# Reshaping a nanobody against a Polyangium PLAT/LH2 domain

The target is a PLAT/LH2 domain-containing protein from an unclassified Polyangium, possibly just one domain of it, and the binder is a 112-residue nanobody. Structures and outcomes alike are computed, so every verdict comes from a prediction and none from an experiment.

Target sequence: MARDYLISARTCSVEDADNDDSYIYLTINGSTGRLNNHHLHSPSRDDFETGATDVYRINAPNLGTIRNMIVRISGNDGWCFEWIKVTDVATGANWRVTYNAFIDGDSEWPPIVYCPLEGRHEGVCSAQ

Starting nanobody: EVQLVESGGGLVQAGGSLRLSCVASGINSNVDVAAWYRQPPGNERDWVATIYNDETLYADSVKGRFTVSRDNAKNTLYLQMNSLEPEDTATYYCWDYLEDIWGQGTLVTVSS

Predicted starting complex, target first:
Amino acid sequence: MARDYLISARTCSVEDADNDDSYIYLTINGSTGRLNNHHLHSPSRDDFETGATDVYRINAPNLGTIRNMIVRISGNDGWCFEWIKVTDVATGANWRVTYNAFIDGDSEWPPIVYCPLEGRHEGVCSAQ
Amino acid sequence: EVQLVESGGGLVQAGGSLRLSCVASGINSNVDVAAWYRQPPGNERDWVATIYNDETLYADSVKGRFTVSRDNAKNTLYLQMNSLEPEDTATYYCWDYLEDIWGQGTLVTVSS
């Protein structure tokens, strides 16, 4: 059964934190389902401005308990994010992952950030 | 710190209407991304309605009867409840998605 989730993403407040020319993709692995490589984008809004929090609605299979998230960037620009939070609209259950660093596909840094939760509602991400 | 205070609950007969208010206060208080939940007596909390980015979502049980809205000048979230049924009896809470903050609740009792 499909469910509504809100995804909230906080862009860092440091210089060059914003993302202008790259695509951000989110994968969420849950106990009962998966959101695979979802493009975080709003066609009517500027996404990922420095210091901003962006909120996205998605409709996905029931994910159950969130086990981990994976953030991928595609393109030549970077993005610094503080945290991403996934909220199950029907229950209010939410899971928050924190990074506080850059993800950049055109540098020595890998274009993927892995965010384990492993049964917790808060986790810390790391570059892969 | 953001604080949320609900009001407007009370006793109403089935078929009646009520409007609930949730006033946000404190530094950086805002009701831009917020929700109403309700907890019936002796039961778990149920989602009612959500507002985000000027869009709204409703639980199936309240669609067409309840309307969520906000007044940014007053930092207030509203829930207009029409065609109330006894099954709507609950304590109603507002919730700030971004700060993960709940109000204290306001009781709505719908009698037959």

Numbering runs sequentially along each chain, not by an antibody scheme. The starting design lies across several target strands and a loop. Its framework meets the loop: Trp47 rests on target Val89 and Ala90, and Tyr37 hydrogen bonds to the backbone of target Val89 and Gly92. CDR2 covers target Leu6, Val55 and Arg57, while CDR3 reaches target Leu6, Lys85, Thr87 and Gly92.

Each design makes swaps in the nanobody and is compared with the parent, the best design so far.

1. V33W/Y97W/L98P is predicted to be damaging. In the parent, Tyr97 in CDR3 lies against target Leu6 and Thr87 and hydrogen bonds through its backbone to target Lys85, while Val33 in CDR1 and Leu98 in CDR3 only graze the surface. The variant cannot be placed reliably. Two bulky rings and a backbone-stiffening proline may distort the fit, but their effects cannot be separated.

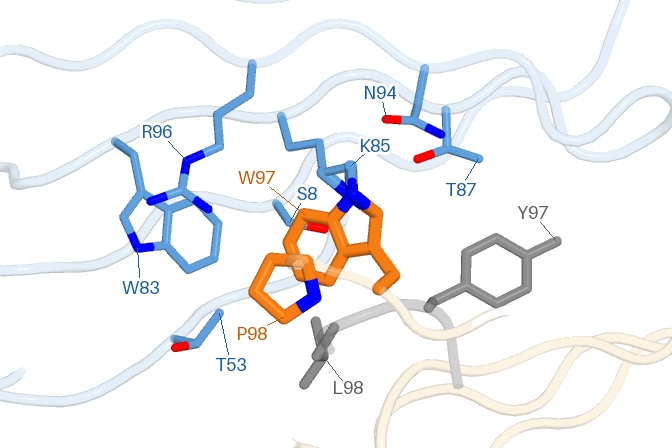
Y97W and L98P near target Ser8, Thr53, Lys85 and Thr87, with old side chains gray, new ones orange and target residues blue. Each close-up shows one of several predicted models, with close polar atoms joined by dashes; the discussion ignores those that don't recur across predictions.

2. The single swap D100T is also predicted to be damaging. Asp100 in CDR3 only brushes target Lys85 and Asn94, yet with threonine there the placement is uncertain. A negative charge near the lysine may help even without close contact.

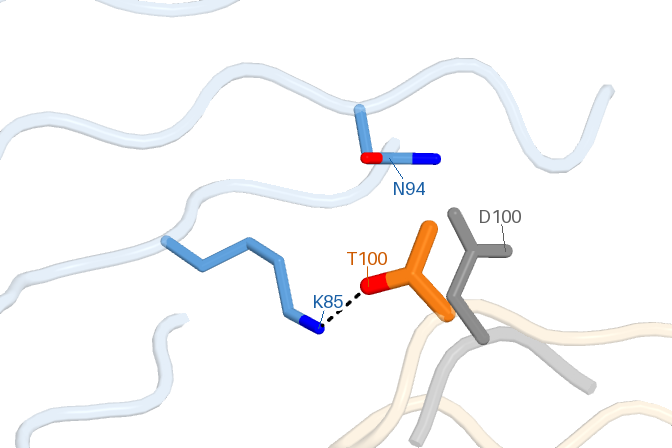
D100T beside target Lys85 and Asn94.

3. For Y52L/N53Y/L57N, all in CDR2, the prediction is severely damaging. The parent's Tyr52 and Leu57 both lean on target Arg57, and Asn53 hydrogen bonds to the backbone of target Val55. No dependable complex emerges. Losing an aromatic ring and a hydrophobic side chain around the arginine could be responsible, though no swap is tested alone.

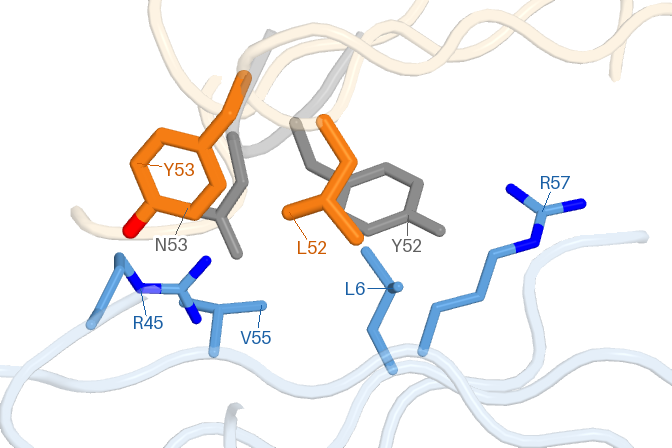
Y52L and N53Y among target Leu6, Arg45, Val55 and Arg57.

4. N53Y/Y97E/D100E is predicted to be strongly advantageous and becomes the parent. Tyr53 trades the asparagine's backbone bond for a hydrogen bond and close contact with target Arg45. Glu97 still touches target Leu6, but now also meets Val55, hydrogen bonds to Ser8 and forms a salt bridge with Lys85. Glu100, one carbon longer than aspartate, bridges to target Lys85 and Arg96. Elsewhere, the binder's Tyr52 gains hydrogen bonds to target Arg45 and the Val55 backbone, while its Tyr37 lets go of the target loop. Matching acids to a basic patch plausibly helps, but the three swaps share the credit.

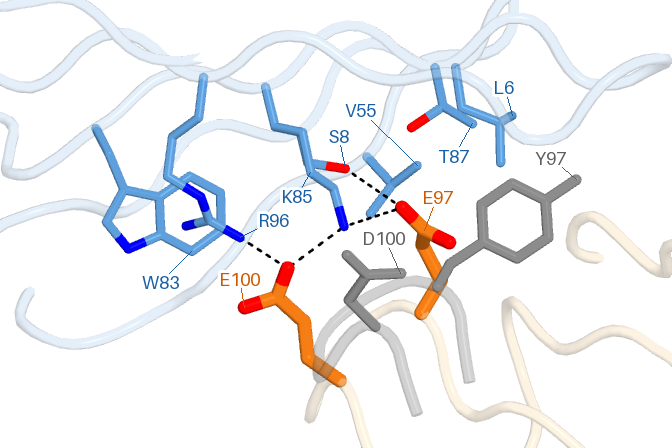
Y97E and D100E with target Leu6, Ser8, Val55, Lys85 and Arg96.

5. L57V/L98T/E100I is predicted to be severely damaging. In the new parent, Leu57 contacts target Asp4 and Arg57, Leu98 covers target Thr53 and Val55, and Glu100 holds its salt bridges. The variant has no trustworthy placement. It shortens both leucines and removes the charge, and any of these could matter.

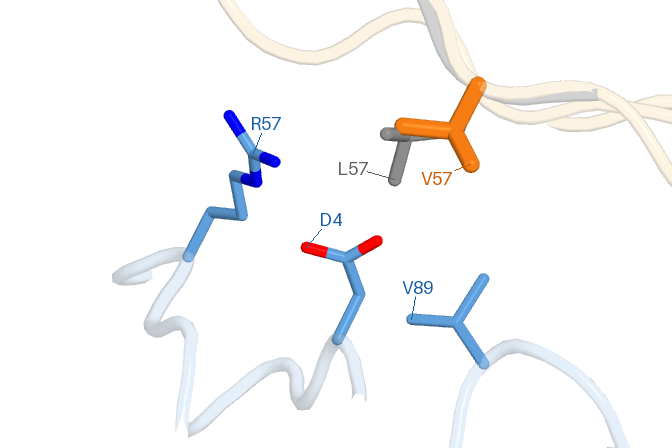
L57V near target Asp4, Arg57 and Val89, overlaid on the parent's pose.

6. With V33A/Y53F/L98I, the predicted effect is again severely damaging. Val33 and Leu98 both touch target Val55 in the parent, and Tyr53 bonds to target Arg45. The swaps trim a side chain, delete a hydroxyl and move a branch point. The resulting complex is too uncertain to show which is at fault.

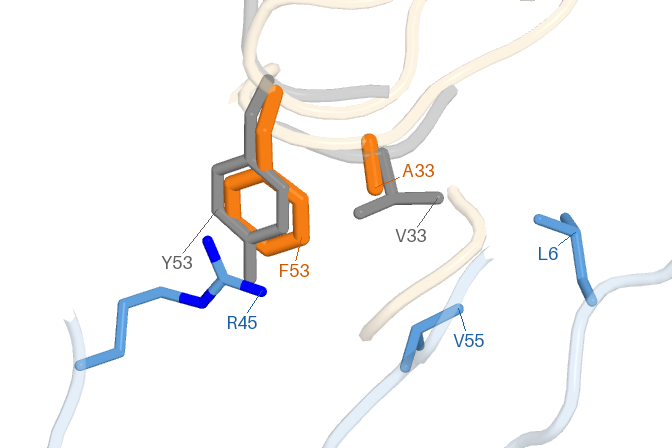
Y53F and V33A near target Leu6, Arg45 and Val55, overlaid on the parent's pose.

7. V33I/T50A/E55Q comes out as severely damaging in the prediction. In the parent's CDR2, Thr50 scarcely reaches target Val89, but Glu55 forms a salt bridge with target Arg57. Neutral glutamine cannot keep that pairing, and isoleucine adds bulk beside target Val55. Both are possible causes, with no reliable structure to decide between them.

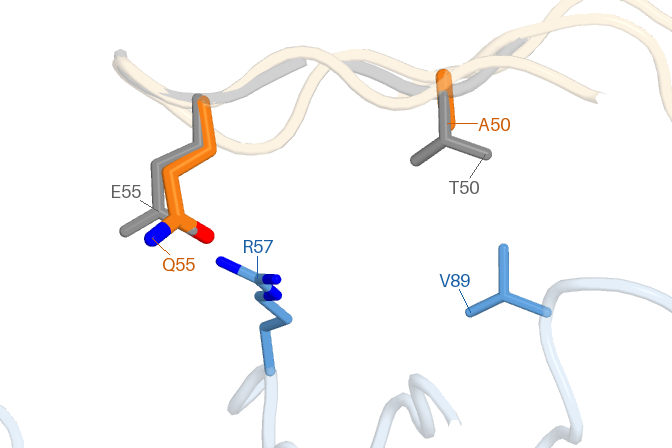
E55Q and T50A near target Arg57 and Val89, overlaid on the parent's pose.

8. V33T alone is predicted to be severely damaging. Val33 sits against target Val55, whereas Thr33 finds no lasting partner and the nanobody docks differently. Threonine has nearly valine's shape with a hydroxyl replacing a methyl, which suggests that this spot favors a nonpolar group.

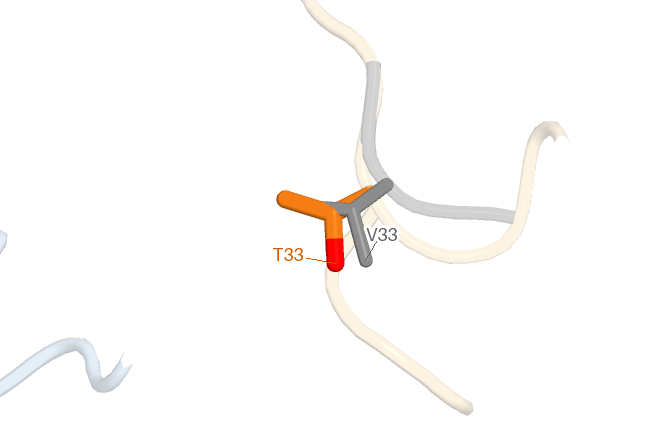
V33T, with the parent overlaid on the new pose and no target residue close enough to draw.

9. E97L brings a change predicted to be severely damaging. Leucine could in principle keep the glutamate's contacts with target Leu6 and Val55, but not its hydrogen bond to Ser8 or salt bridge to Lys85. The variant settles into no clear position, so the carboxylate appears important in this parent.

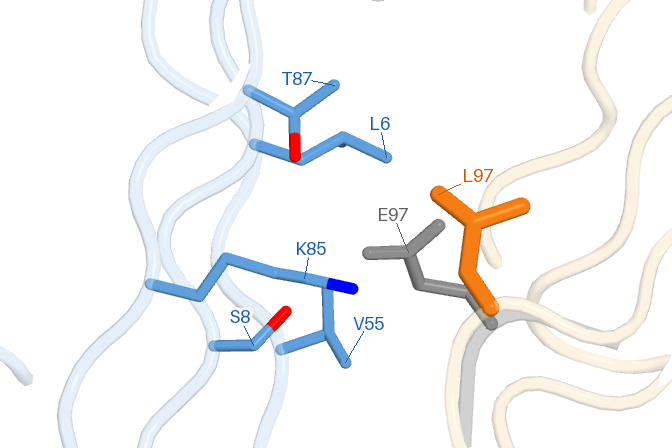
E97L among target Leu6, Ser8, Val55 and Lys85, overlaid on the parent's pose.

10. The charge reversal E55R is predicted to be damaging. The salt bridge to target Arg57 disappears, and the new arginine makes no stable contact, probably because like charges repel. The binder's Tyr52 also loses hydrogen bonds to target Arg45 and the Val55 backbone. Its Tyr53 picks up a bond to that backbone and its Tyr37 returns to the target loop, evidently without making up the loss.

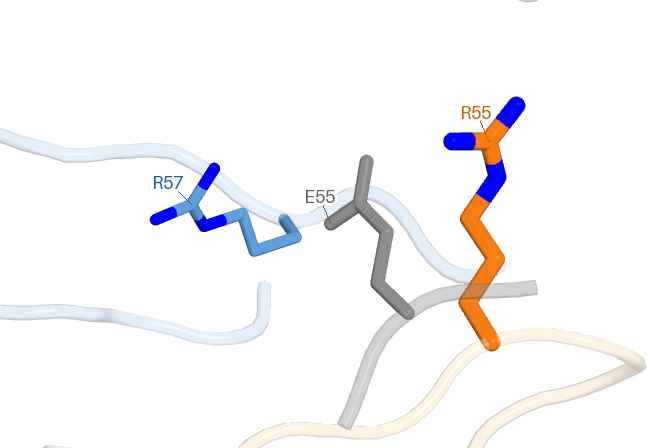
E55R beside target Arg57.

11. L57F is predicted to be severely damaging. Phenylalanine keeps the leucine's contacts with target Asp4 and Arg57 and adds one with Val89. The contacts do not explain the result, a reminder that touching more of the target need not mean a better fit.

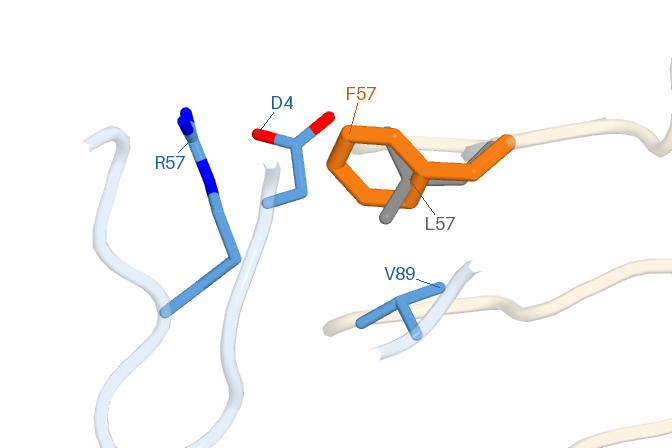
L57F with target Asp4, Arg57 and Val89.

12. The prediction for V33I/L57P/L98V is severely damaging. Val33 and Leu98, the parent's partners for target Val55, grow and shrink respectively, while proline constrains the backbone where Leu57 meets target Asp4 and Arg57. No convincing complex forms. All three remain nonpolar, so shape or backbone geometry is the likelier problem.

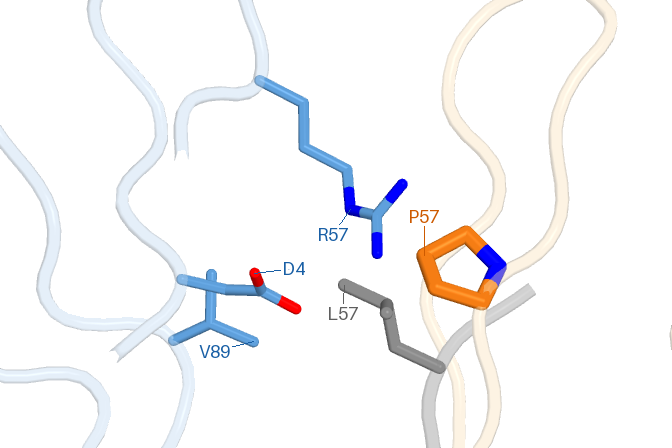
L57P near target Asp4, Arg57 and Val89.

13. Y52W, too, is predicted to be severely damaging. Tryptophan still lies against target Tyr56 and Arg57, keeps the bond to the Val55 backbone and reaches Leu6. However, it lacks the tyrosine's hydrogen bonds to target Arg45 and the Arg57 backbone. The binder's Tyr53 also loses its bond to target Arg45, and its Leu98 slips off target Val55. The larger ring seems to unsettle its neighbors as well as giving up the hydroxyl.

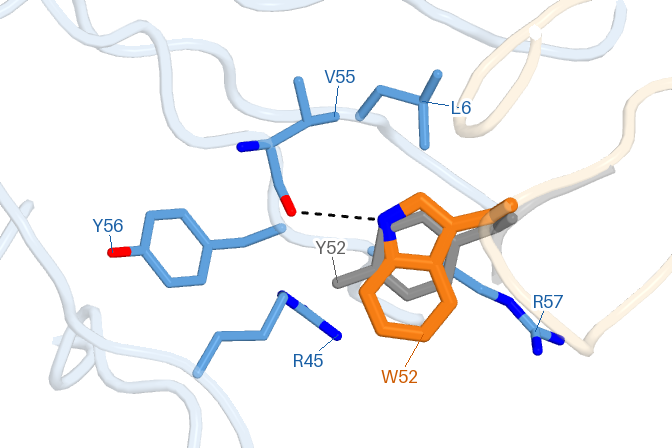
Y52W among target Leu6, Arg45, Val55, Tyr56 and Arg57.

14. Y53T/L57I/L98Y is predicted to be severely damaging. It removes the ring that meets target Arg45, rebranches the side chain facing target Asp4 and Arg57, and puts a large ring where Leu98 covers target Thr53 and Val55. The docking is too doubtful to apportion blame.

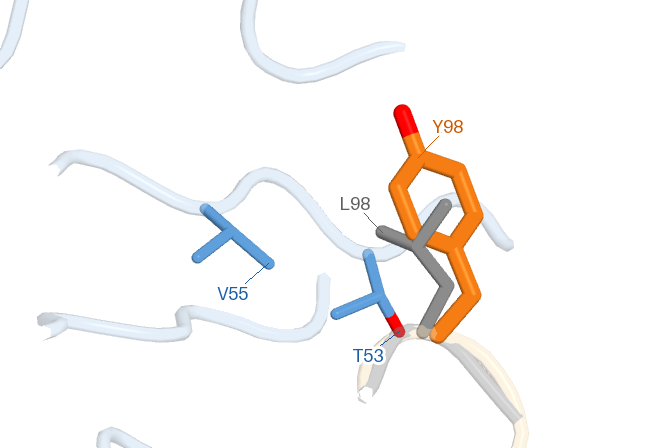
L98Y near target Thr53 and Val55, overlaid on the parent's pose.

15. On its own, Y53Q is predicted to be severely damaging. Tyr53 both rests against target Arg45 and hydrogen bonds to it. Glutamine can form hydrogen bonds too, yet the variant finds no secure position. The flat aromatic face, a good partner for arginine, may be what counts in this parent.

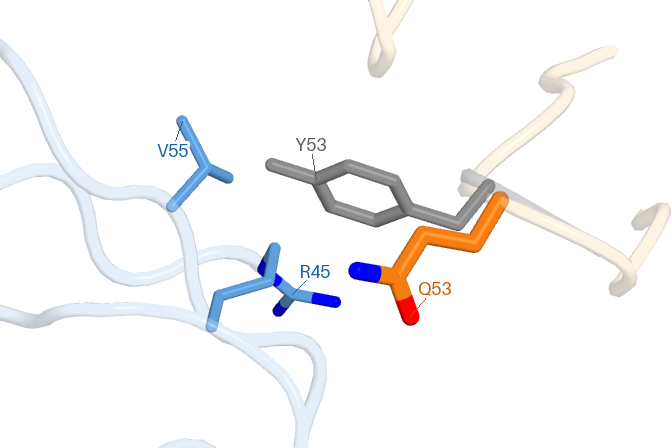
Y53Q near target Arg45 and Val55, overlaid on the parent's pose.

16. Y52H/Y53Q/E100D yields a severely damaging prediction. Both tyrosines that engage target Arg45 are replaced, and the acid reaching target Lys85 and Arg96 is shortened. The placement is unreliable. Since Y53Q is so costly by itself, this says little about the other two swaps.

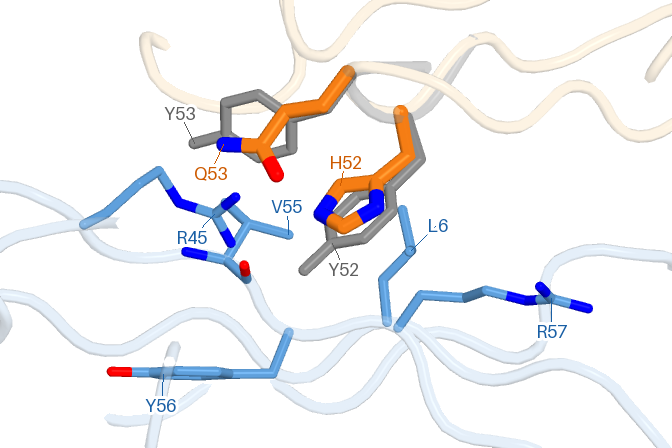
Y52H and Y53Q near target Arg45, Val55, Tyr56 and Arg57, overlaid on the parent's pose.

17. E99H is predicted to be advantageous and is carried forward. Neither glutamate nor histidine at this CDR3 position keeps steady contact with the target, and the binder's Tyr53 loses its hydrogen bond to target Arg45 while still resting against it. The contacts do not account for the gain. An indirect effect on the loop, with one fewer negative charge between Glu97 and Glu100, is one possibility.

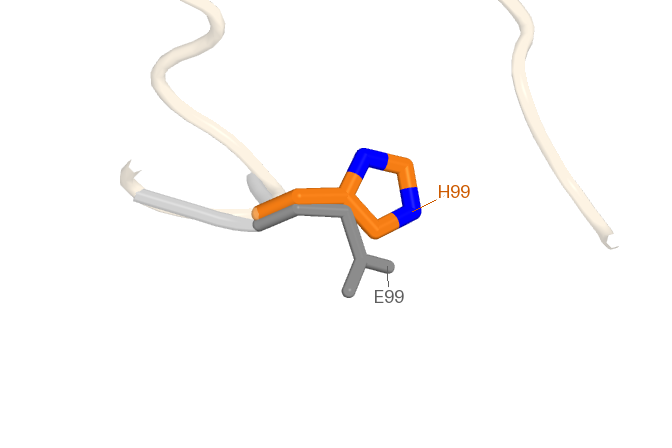
E99H, with no target residue close enough to draw.

The best design overall is design 17, carrying N53Y/Y97E/E99H/D100E. It is predicted to be far better than the start, with a confidently modelled interface.

Final nanobody: EVQLVESGGGLVQAGGSLRLSCVASGINSNVDVAAWYRQPPGNERDWVATIYYDETLYADSVKGRFTVSRDNAKNTLYLQMNSLEPEDTATYYCWDELHEIWGQGTLVTVSS

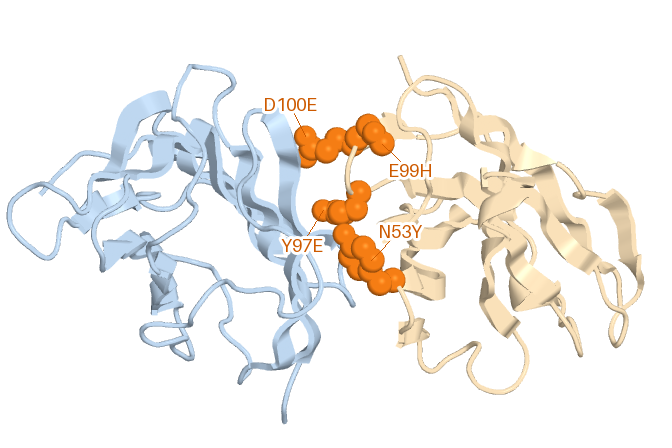
The final complex, with the target pale blue, the nanobody pale orange and side chains that differ from the start as orange spheres.

## What the target wants from a binder

The predictions favor acids facing the target's basic residues. The binder's Glu97 pairs with target Lys85 and Ser8, Glu100 with target Lys85 and Arg96, and Glu55 with target Arg57. At binder position 99, which has no steady contact, histidine is preferred to glutamate.

They also favor tyrosines at binder positions 52 and 53, the first hydrogen bonding to target Arg45 and the backbone of Val55 and Arg57, the second laying its ring against Arg45. Nonpolar side chains complete the fit: Val33 and Leu98 at target Val55, Leu57 at target Asp4 and Arg57, and Trp47 at target Val89 and Ala90. Of these, Leu98 is changed only in combinations and Trp47 never.

Within this interface, the predictions argue against making position 97 hydrophobic, reversing the charge at 55, putting a polar group at 33, removing the ring at 53, or using bulkier aromatics at 52 and 57.